Designing a minibinder for a SnoaL-like enzyme from Glycomyces

A histidine stands between charged and greasy side chains on the sheet that forms this binding site. It belongs to our target, a predicted SnoaL-like aldol condensation-catalyzing enzyme from Glycomyces.

Target sequence: MTTDKKQIIRTALAELFGSGGTDALEPYLKDDFTDRGPGIVASGKDEWLEAVRRIPAADMKIEIRLLLEDGDHVTMLSRRWLPWAGHWIAAADVWRFEGDRIAEHVEVFQPIPEDAAAPVPHSLMP

Starting binder: MKYRFNFVADLSKEELIRFLKRIKKAFKELDDDDDIELNLYNKKTGRYVVLNVDEIDEYIKELEK

The predicted pose of the binder on its target:
Amino acid sequence: MTTDKKQIIRTALAELFGSGGTDALEPYLKDDFTDRGPGIVASGKDEWLEAVRRIPAADMKIEIRLLLEDGDHVTMLSRRWLPWAGHWIAAADVWRFEGDRIAEHVEVFQPIPEDAAAPVPHSLMP
Amino acid sequence: MKYRFNFVADLSKEELIRFLKRIKKAFKELDDDDDIELNLYNKKTGRYVVLNVDEIDEYIKELEK
Repeated sequence: MTTDKKQIIRTALAELFGSGGTDALEPYLKDDFTDRGPGIVASGKDEWLEAVRRIPAADMKIEIRLLLEDGDHVTMLSRRWLPWAGHWIAAADVWRFEGDRIAEHVEVFQPIPEDAAAPVPHSLMP
Repeated sequence: MKYRFNFVADLSKEELIRFLKRIKKAFKELDDDDDIELNLYNKKTGRYVVLNVDEIDEYIKELEK
């Protein structure tokens, strides 16, 4: 059977935004997994797992608009509710797999509604 | 609806190219009514590059020079 990369991502997100847990995702992260974005910047799986536990993801909502597989990559466009900010964001996320493990994640996002006056970093960590 | 994504990350040229290719592909799948703009901040030059989806390919060619 080939790895269903989109299902790995869907299952991981359902747990994260449901209970805040990472059990479904953890076995699929490479030890040297990297995350780059306005919310989390992590080098290594353990650093990322610690960082994500500080995000109140169970209080967030996610609405996936598009989930595409392209070779070793999965791309997601979504909207997310940020309870600490009191607004939605639009987000784009790209995961790169090496085999059946995730090596890399890159994220960008923008508030909704947005006066898009200035591009600035935005932290998801309260 | 018009979305402006702000991107401030320390990516290698190769990582950025992989990201841009996926963003282009994803945004080509969106409804015709959506309009999307990427605002890329280059920390080394202190400048922004603003790209619509149709400008991504030319920018990648510039990165590869």

The 65-residue binder meets the sheet with its first strand and first helix. Each round mutates the working design, the best so far, and is compared with it. All structures and binding effects here are model predictions, and experiments might disagree.

Round 1 tries Arg18Leu/Lys25Pro in the first helix. Arg18 pairs with target Glu104 and rests against like-charged Arg96, while Lys25 pairs with target Asp70. Would I regret ordering this variant?

Prediction: Probably; binding gets much worse, and no reliable pose emerges. Both salt bridges are removed and proline tends to break helices, but neither mutation is tested alone here.

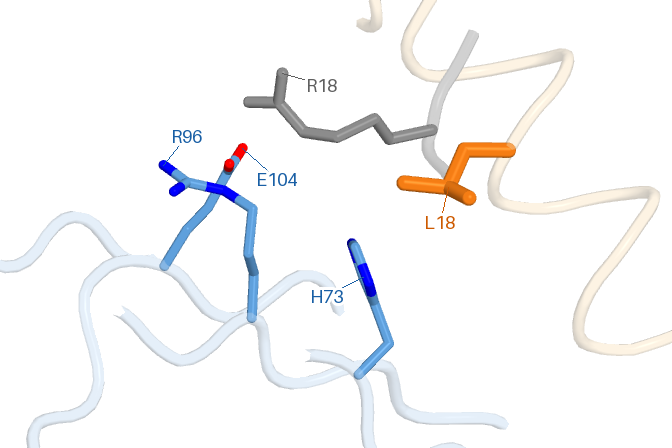
Arg18Leu near target His73, Arg96 and Glu104, with the old side chain gray, the new one orange and target residues blue. Throughout, dashed lines are the polar contacts of just the one model drawn; the text follows the consensus of the predictions, so the two can differ.

Round 2 tries Val8Ile/Arg18Leu/Lys25Pro, adding a mutation at a first-strand valine with no steady target contact. Is binding preserved, improved or reduced?

Prediction: Greatly reduced. The binder again finds no dependable pose, so the larger strand residue does not rescue the helix mutations.

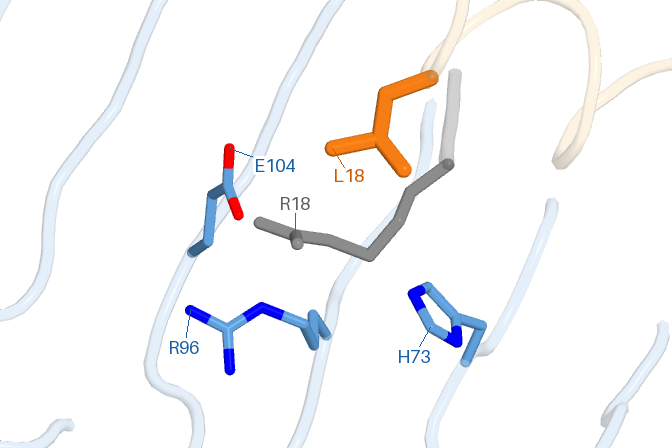
Arg18Leu beside target His73, Arg96 and Glu104.

Round 3 tries Leu30Lys, at a helix residue lying against target Arg65 and Leu77. Is this better, worse or the same for binding?

Prediction: Far worse, with no convincing pose. Lysine probably suits neither the greasy leucine nor the positive arginine.

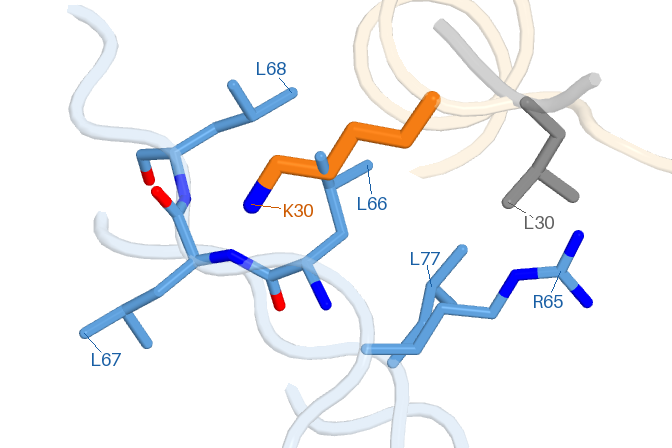
Leu30Lys overlaid on the earlier pose, with target Arg65, Leu66, Leu67, Leu68 and Leu77.

Round 4 tries Arg22Gly. This mid-helix arginine pairs with target Asp70 and covers His73, Thr75 and Val94. Does the mutation reduce affinity?

Prediction: Yes, affinity seems to fall sharply. Gly22 hydrogen-bonds through its backbone to target Thr75, which binder Ala26 now touches too, but binder Leu30 and Asp31 lose target Arg65. The gains apparently cannot replace the arginine's contacts here.

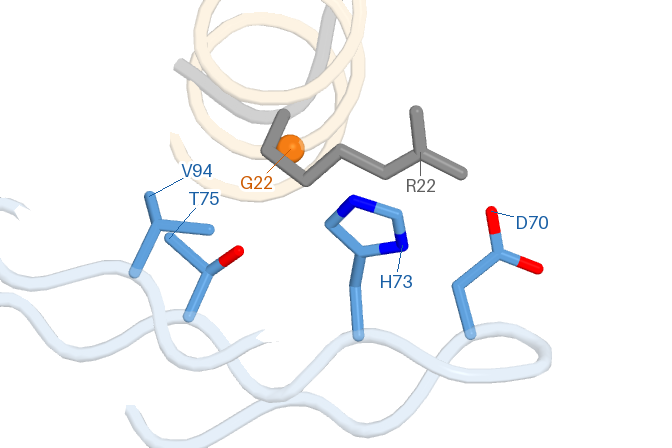
Arg22Gly with target Asp70, His73, Thr75 and Val94.

Round 5 tries Tyr3Leu, at a first-strand residue resting on target Ala90. Does it enhance binding?

Prediction: Yes, it does. The binder shifts and Leu3 settles against target Gln110 and Leu124, although binder Leu30, Asp31 and Asp34 all leave target Arg65. A compact, nonpolar side chain may fit better beside Leu124. Tyr3Leu enters the working design.

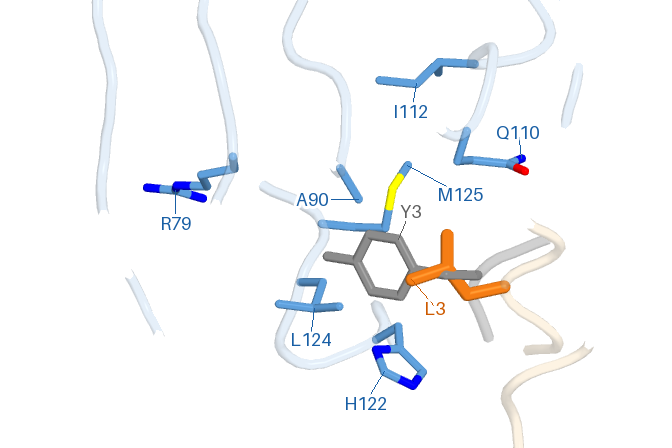
Tyr3Leu among target Arg79, Ala90, Gln110, Ile112, His122, Leu124 and Met125.

Round 6 tries Arg22Gly on this new background, where the arginine pairs with target Asp70 and touches His73 and Val94. Would I regret ordering it?

Prediction: Probably; binding is much weaker. The pose moves, Gly22 bonds to target Thr75 and binder Phe7 reaches target Arg36. Again, the space the arginine vacates may be poorly compensated.

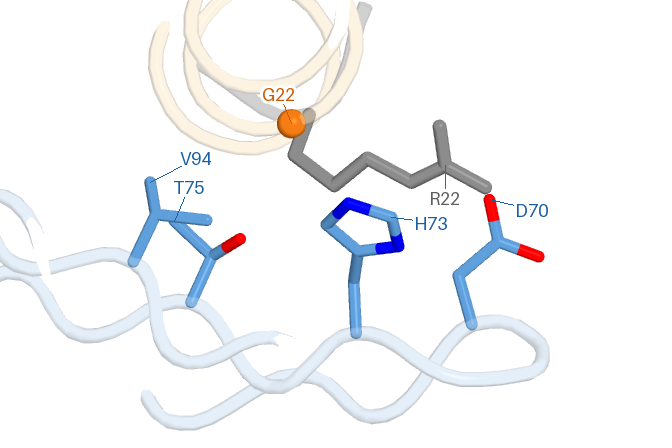
Arg22Gly beside target Asp70, His73, Thr75 and Val94.

Round 7 tries Glu29Lys/Ile36Val/Lys44Arg. Helix residue Glu29 touches target Leu66, while binder Ile36, in the second strand, and Lys44, in a loop, make no steady contact. Is binding preserved, improved or reduced?

Prediction: Improved. Lys29 spans target Leu66 and Leu68, and the other two remain free of steady contacts. As the pose shifts, binder Phe7 gains target Ala90, Ala91 and Ala92, while binder Phe5 leaves Ala90, Val108 and Phe109. Lysine's long hydrocarbon stem may suit the leucines, but the credit cannot be divided. All three mutations carry forward.

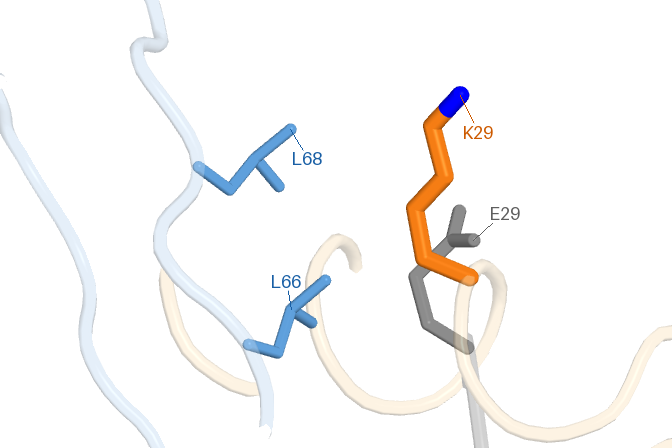
Glu29Lys with target Leu66 and Leu68.

Round 8 tries Ser12Thr/Arg18Leu/Glu58Asp. Arg18 pairs with target Glu104; binder Ser12, in a loop, and Glu58, in the second helix, have no steady partners. Is this better, worse or the same?

Prediction: Much worse, without a trustworthy pose. Position 18 is the natural suspect, since only it touched the target.

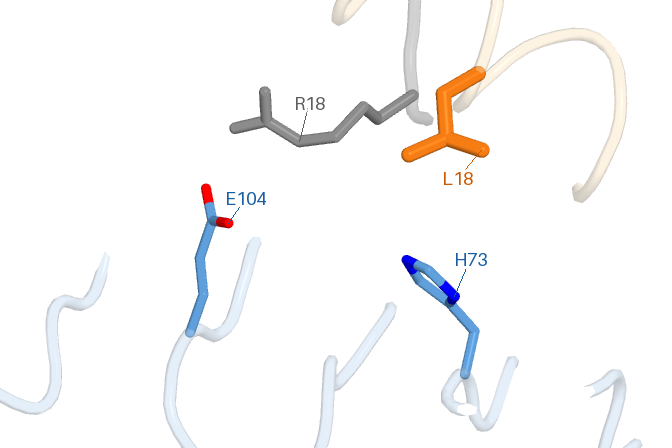
Arg18Leu near target His73 and Glu104.

Round 9 tries Arg18Leu alone, giving up the same salt bridge to target Glu104. Does it reduce affinity?

Prediction: Yes, affinity seems to drop steeply, and no pose is reliable. This mutation is enough to do the damage here, perhaps because leucine cannot get close enough to replace the charge pairing with packing.

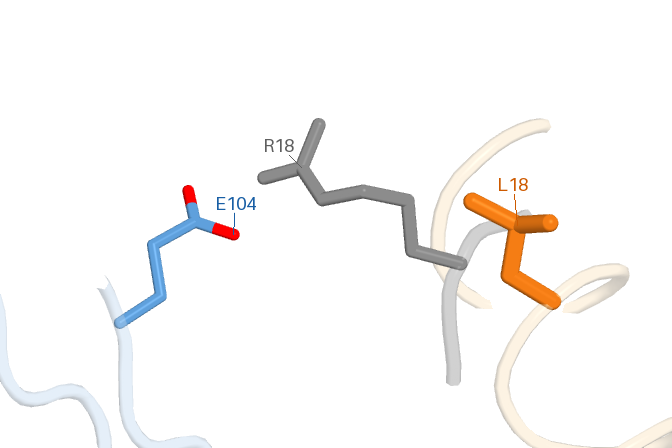
Arg18Leu with target Glu104.

Round 10 tries Phe5Leu/Val8Thr/Arg22His. On the binder's strand, Phe5 grazes target Ala90 and Ser123, while Val8 touches Pro38 and Pro111 and shares a backbone hydrogen bond with Phe109. Arg22 meets target Asp70, His73 and Val94. Does the variant enhance binding?

Prediction: No, it greatly reduces binding. Leu5 has no steady contact, Thr8 keeps only the backbone bond, and His22 keeps His73 and Val94 but loses the Asp70 salt bridge. Any of these losses could contribute.

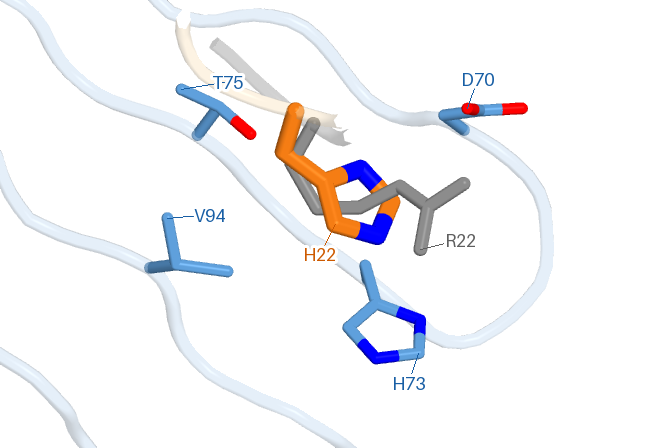
Arg22His with target Asp70, His73, Thr75 and Val94.

Round 11 tries Arg18Leu/Arg22Gly. The arginines sit one helical turn apart, paired with target Glu104 and Asp70 respectively, and Arg22 also covers His73 and Val94. Would I regret ordering both together?

Prediction: No, binding improves. Leu18 nestles against target Val94, Arg96, Glu104 and Val106, and Gly22 bonds to Thr75. Binder Leu11 gains target Arg36 and Glu15 gains Val106, while Val8 loses Pro38 and Phe19 loses Val94.

Only Gly22 separates this variant from round 9. Removing that side chain plausibly lets the helix approach the sheet, where leucine can pack and a long arginine might be crowded. Both mutations join the working design.

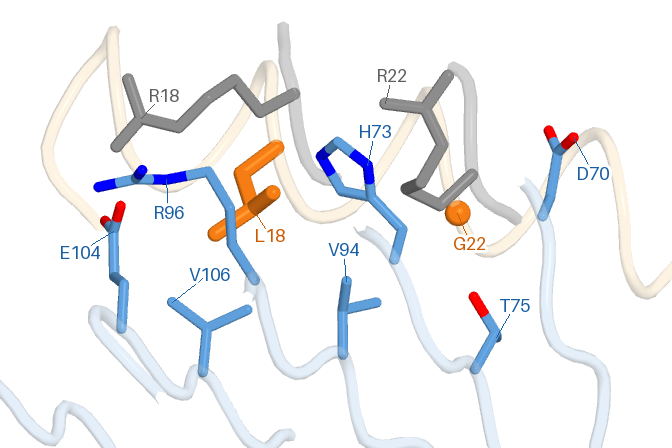
Arg18Leu/Arg22Gly with target Asp70, His73, Thr75, Val94, Arg96, Glu104 and Val106.

Round 12 tries Phe7Ile. This strand residue's ring covers target Ala90, Ala91, Ala92, Val108 and Phe109. Is binding preserved, improved or reduced?

Prediction: Severely reduced, with no credible pose. The small alanines probably leave room that a broad ring fills and a branched isoleucine cannot.

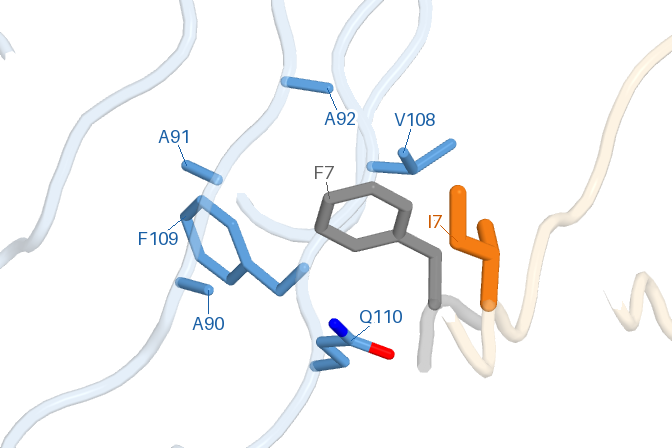
Phe7Ile with target Ala90, Ala91, Ala92, Val108, Phe109 and Gln110.

Round 13 tries Ala9Glu/Glu15Gln/Leu18Phe. Strand residue Ala9 touches target Val108. In the helix, Glu15 pairs with target Arg36, touches Val106 and lies near like-charged Glu104, while Leu18 meets Val94, Arg96, Glu104 and Val106. Is this better, worse or the same?

Prediction: Far worse. Glu9 loses contact, and Gln15 only brushes target Thr34, Arg36 and Glu104. Phe18 adds target His73 and binder Phe19 regains Val94, but the shifted pose takes binder Phe5 off Leu77 and Phe7 off Ala90 and Ala91. New charge, a lost salt bridge or extra bulk could each be responsible.

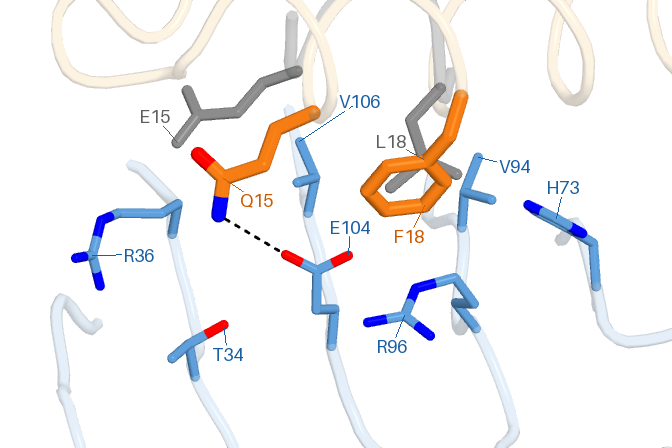
Leu18Phe and Glu15Gln with target Thr34, Arg36, His73, Val94, Arg96, Glu104 and Val106.

Round 14 tries Phe19Ile, at a helix residue lying on target Ala92 and Val108. Does it reduce affinity?

Prediction: Yes, affinity seems much lower. Ile19 keeps Ala92 but trades Val108 for Val94. The binder moves, making new contacts through Asp10, Leu11 and Glu14, while its Phe5 leaves target Leu77 and its Phe7 leaves Ala91 and Ala92. The ring at 19 may hold the neighboring strand in place.

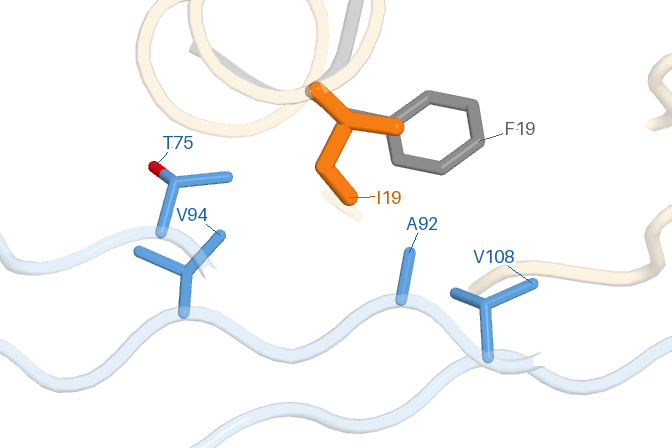
Phe19Ile, with the old binder laid onto the new pose, beside target Thr75, Ala92, Val94 and Val108.

Round 15 tries Lys29Glu/Leu30Thr. Lys29 lies across target Leu66 and Leu68, and Leu30 touches target Leu77. Does the variant enhance binding?

Prediction: No, binding falls sharply and no pose is dependable. Earlier designs docked with Glu29, so the small, polar Thr30 is the likelier cause, though it is not isolated.

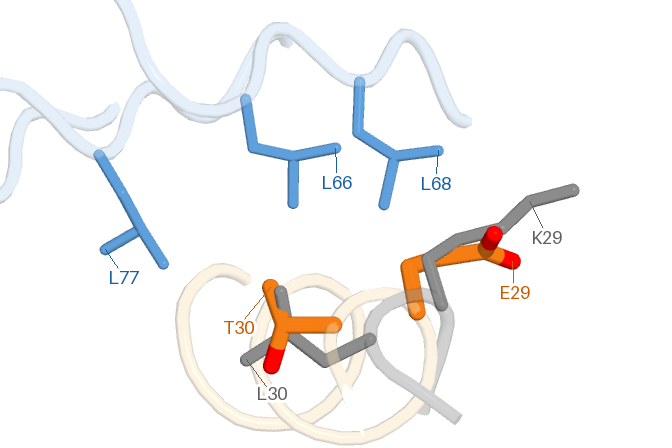
Lys29Glu/Leu30Thr with target Leu66, Leu68 and Leu77.

Round 16 tries Ile23Phe, at another helix residue touching target Leu77. Would I regret ordering it?

Prediction: Probably; binding gets much worse, with no settled pose. The ring may be too bulky where the helix lies close to the sheet.

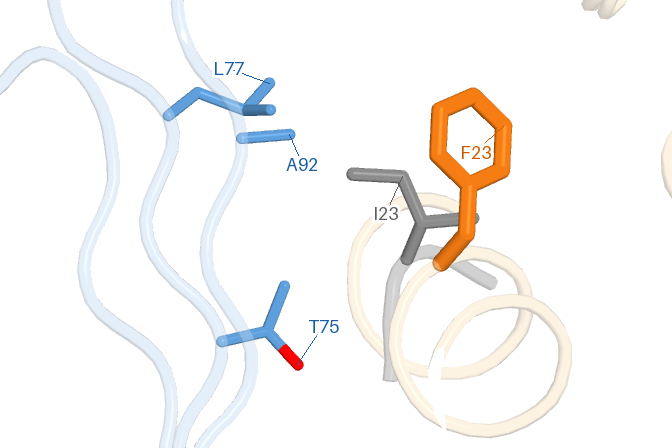
Ile23Phe with target Thr75, Leu77 and Ala92.

The best design is that of round 11, carrying Tyr3Leu/Arg18Leu/Arg22Gly/Glu29Lys/Ile36Val/Lys44Arg. It has a confidently modelled interface and is predicted to bind far better than the start.

Final binder: MKLRFNFVADLSKEELILFLKGIKKAFKKLDDDDDVELNLYNKRTGRYVVLNVDEIDEYIKELEK

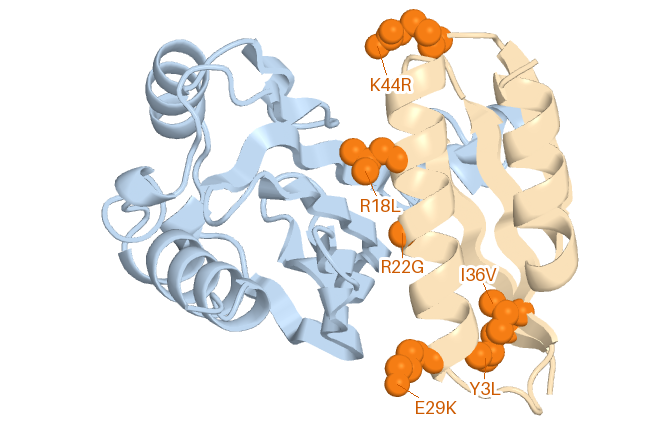
The whole final complex, with the target pale blue, the binder pale orange and side chains that differ from the start as orange spheres.

For this target, the predictions favor close, largely nonpolar packing across the sheet. Keep phenylalanine at binder positions 7 and 19, over target Ala92 and Val108, and keep binder Ile23 and Leu30 against target Leu77. Use leucine at 18 together with glycine at 22, so that one covers target Val94 and Val106 and the other meets Thr75. Leucine is also favored over tyrosine at 3, although its contacts do not persist in the final pose.

Around that core, the best model retains the backbone bond from binder Val8 to target Phe109, salt bridges from binder Glu15 to target Arg36 and binder Lys25 to target Asp70, and binder Lys29 across the target's leucines. These rest on weaker evidence, since none was mutated alone. The predictions argue against isoleucine at 7 or 19, a ring at 23, polar residues at 30, and introducing either Leu18 or Gly22 while the other position still holds arginine.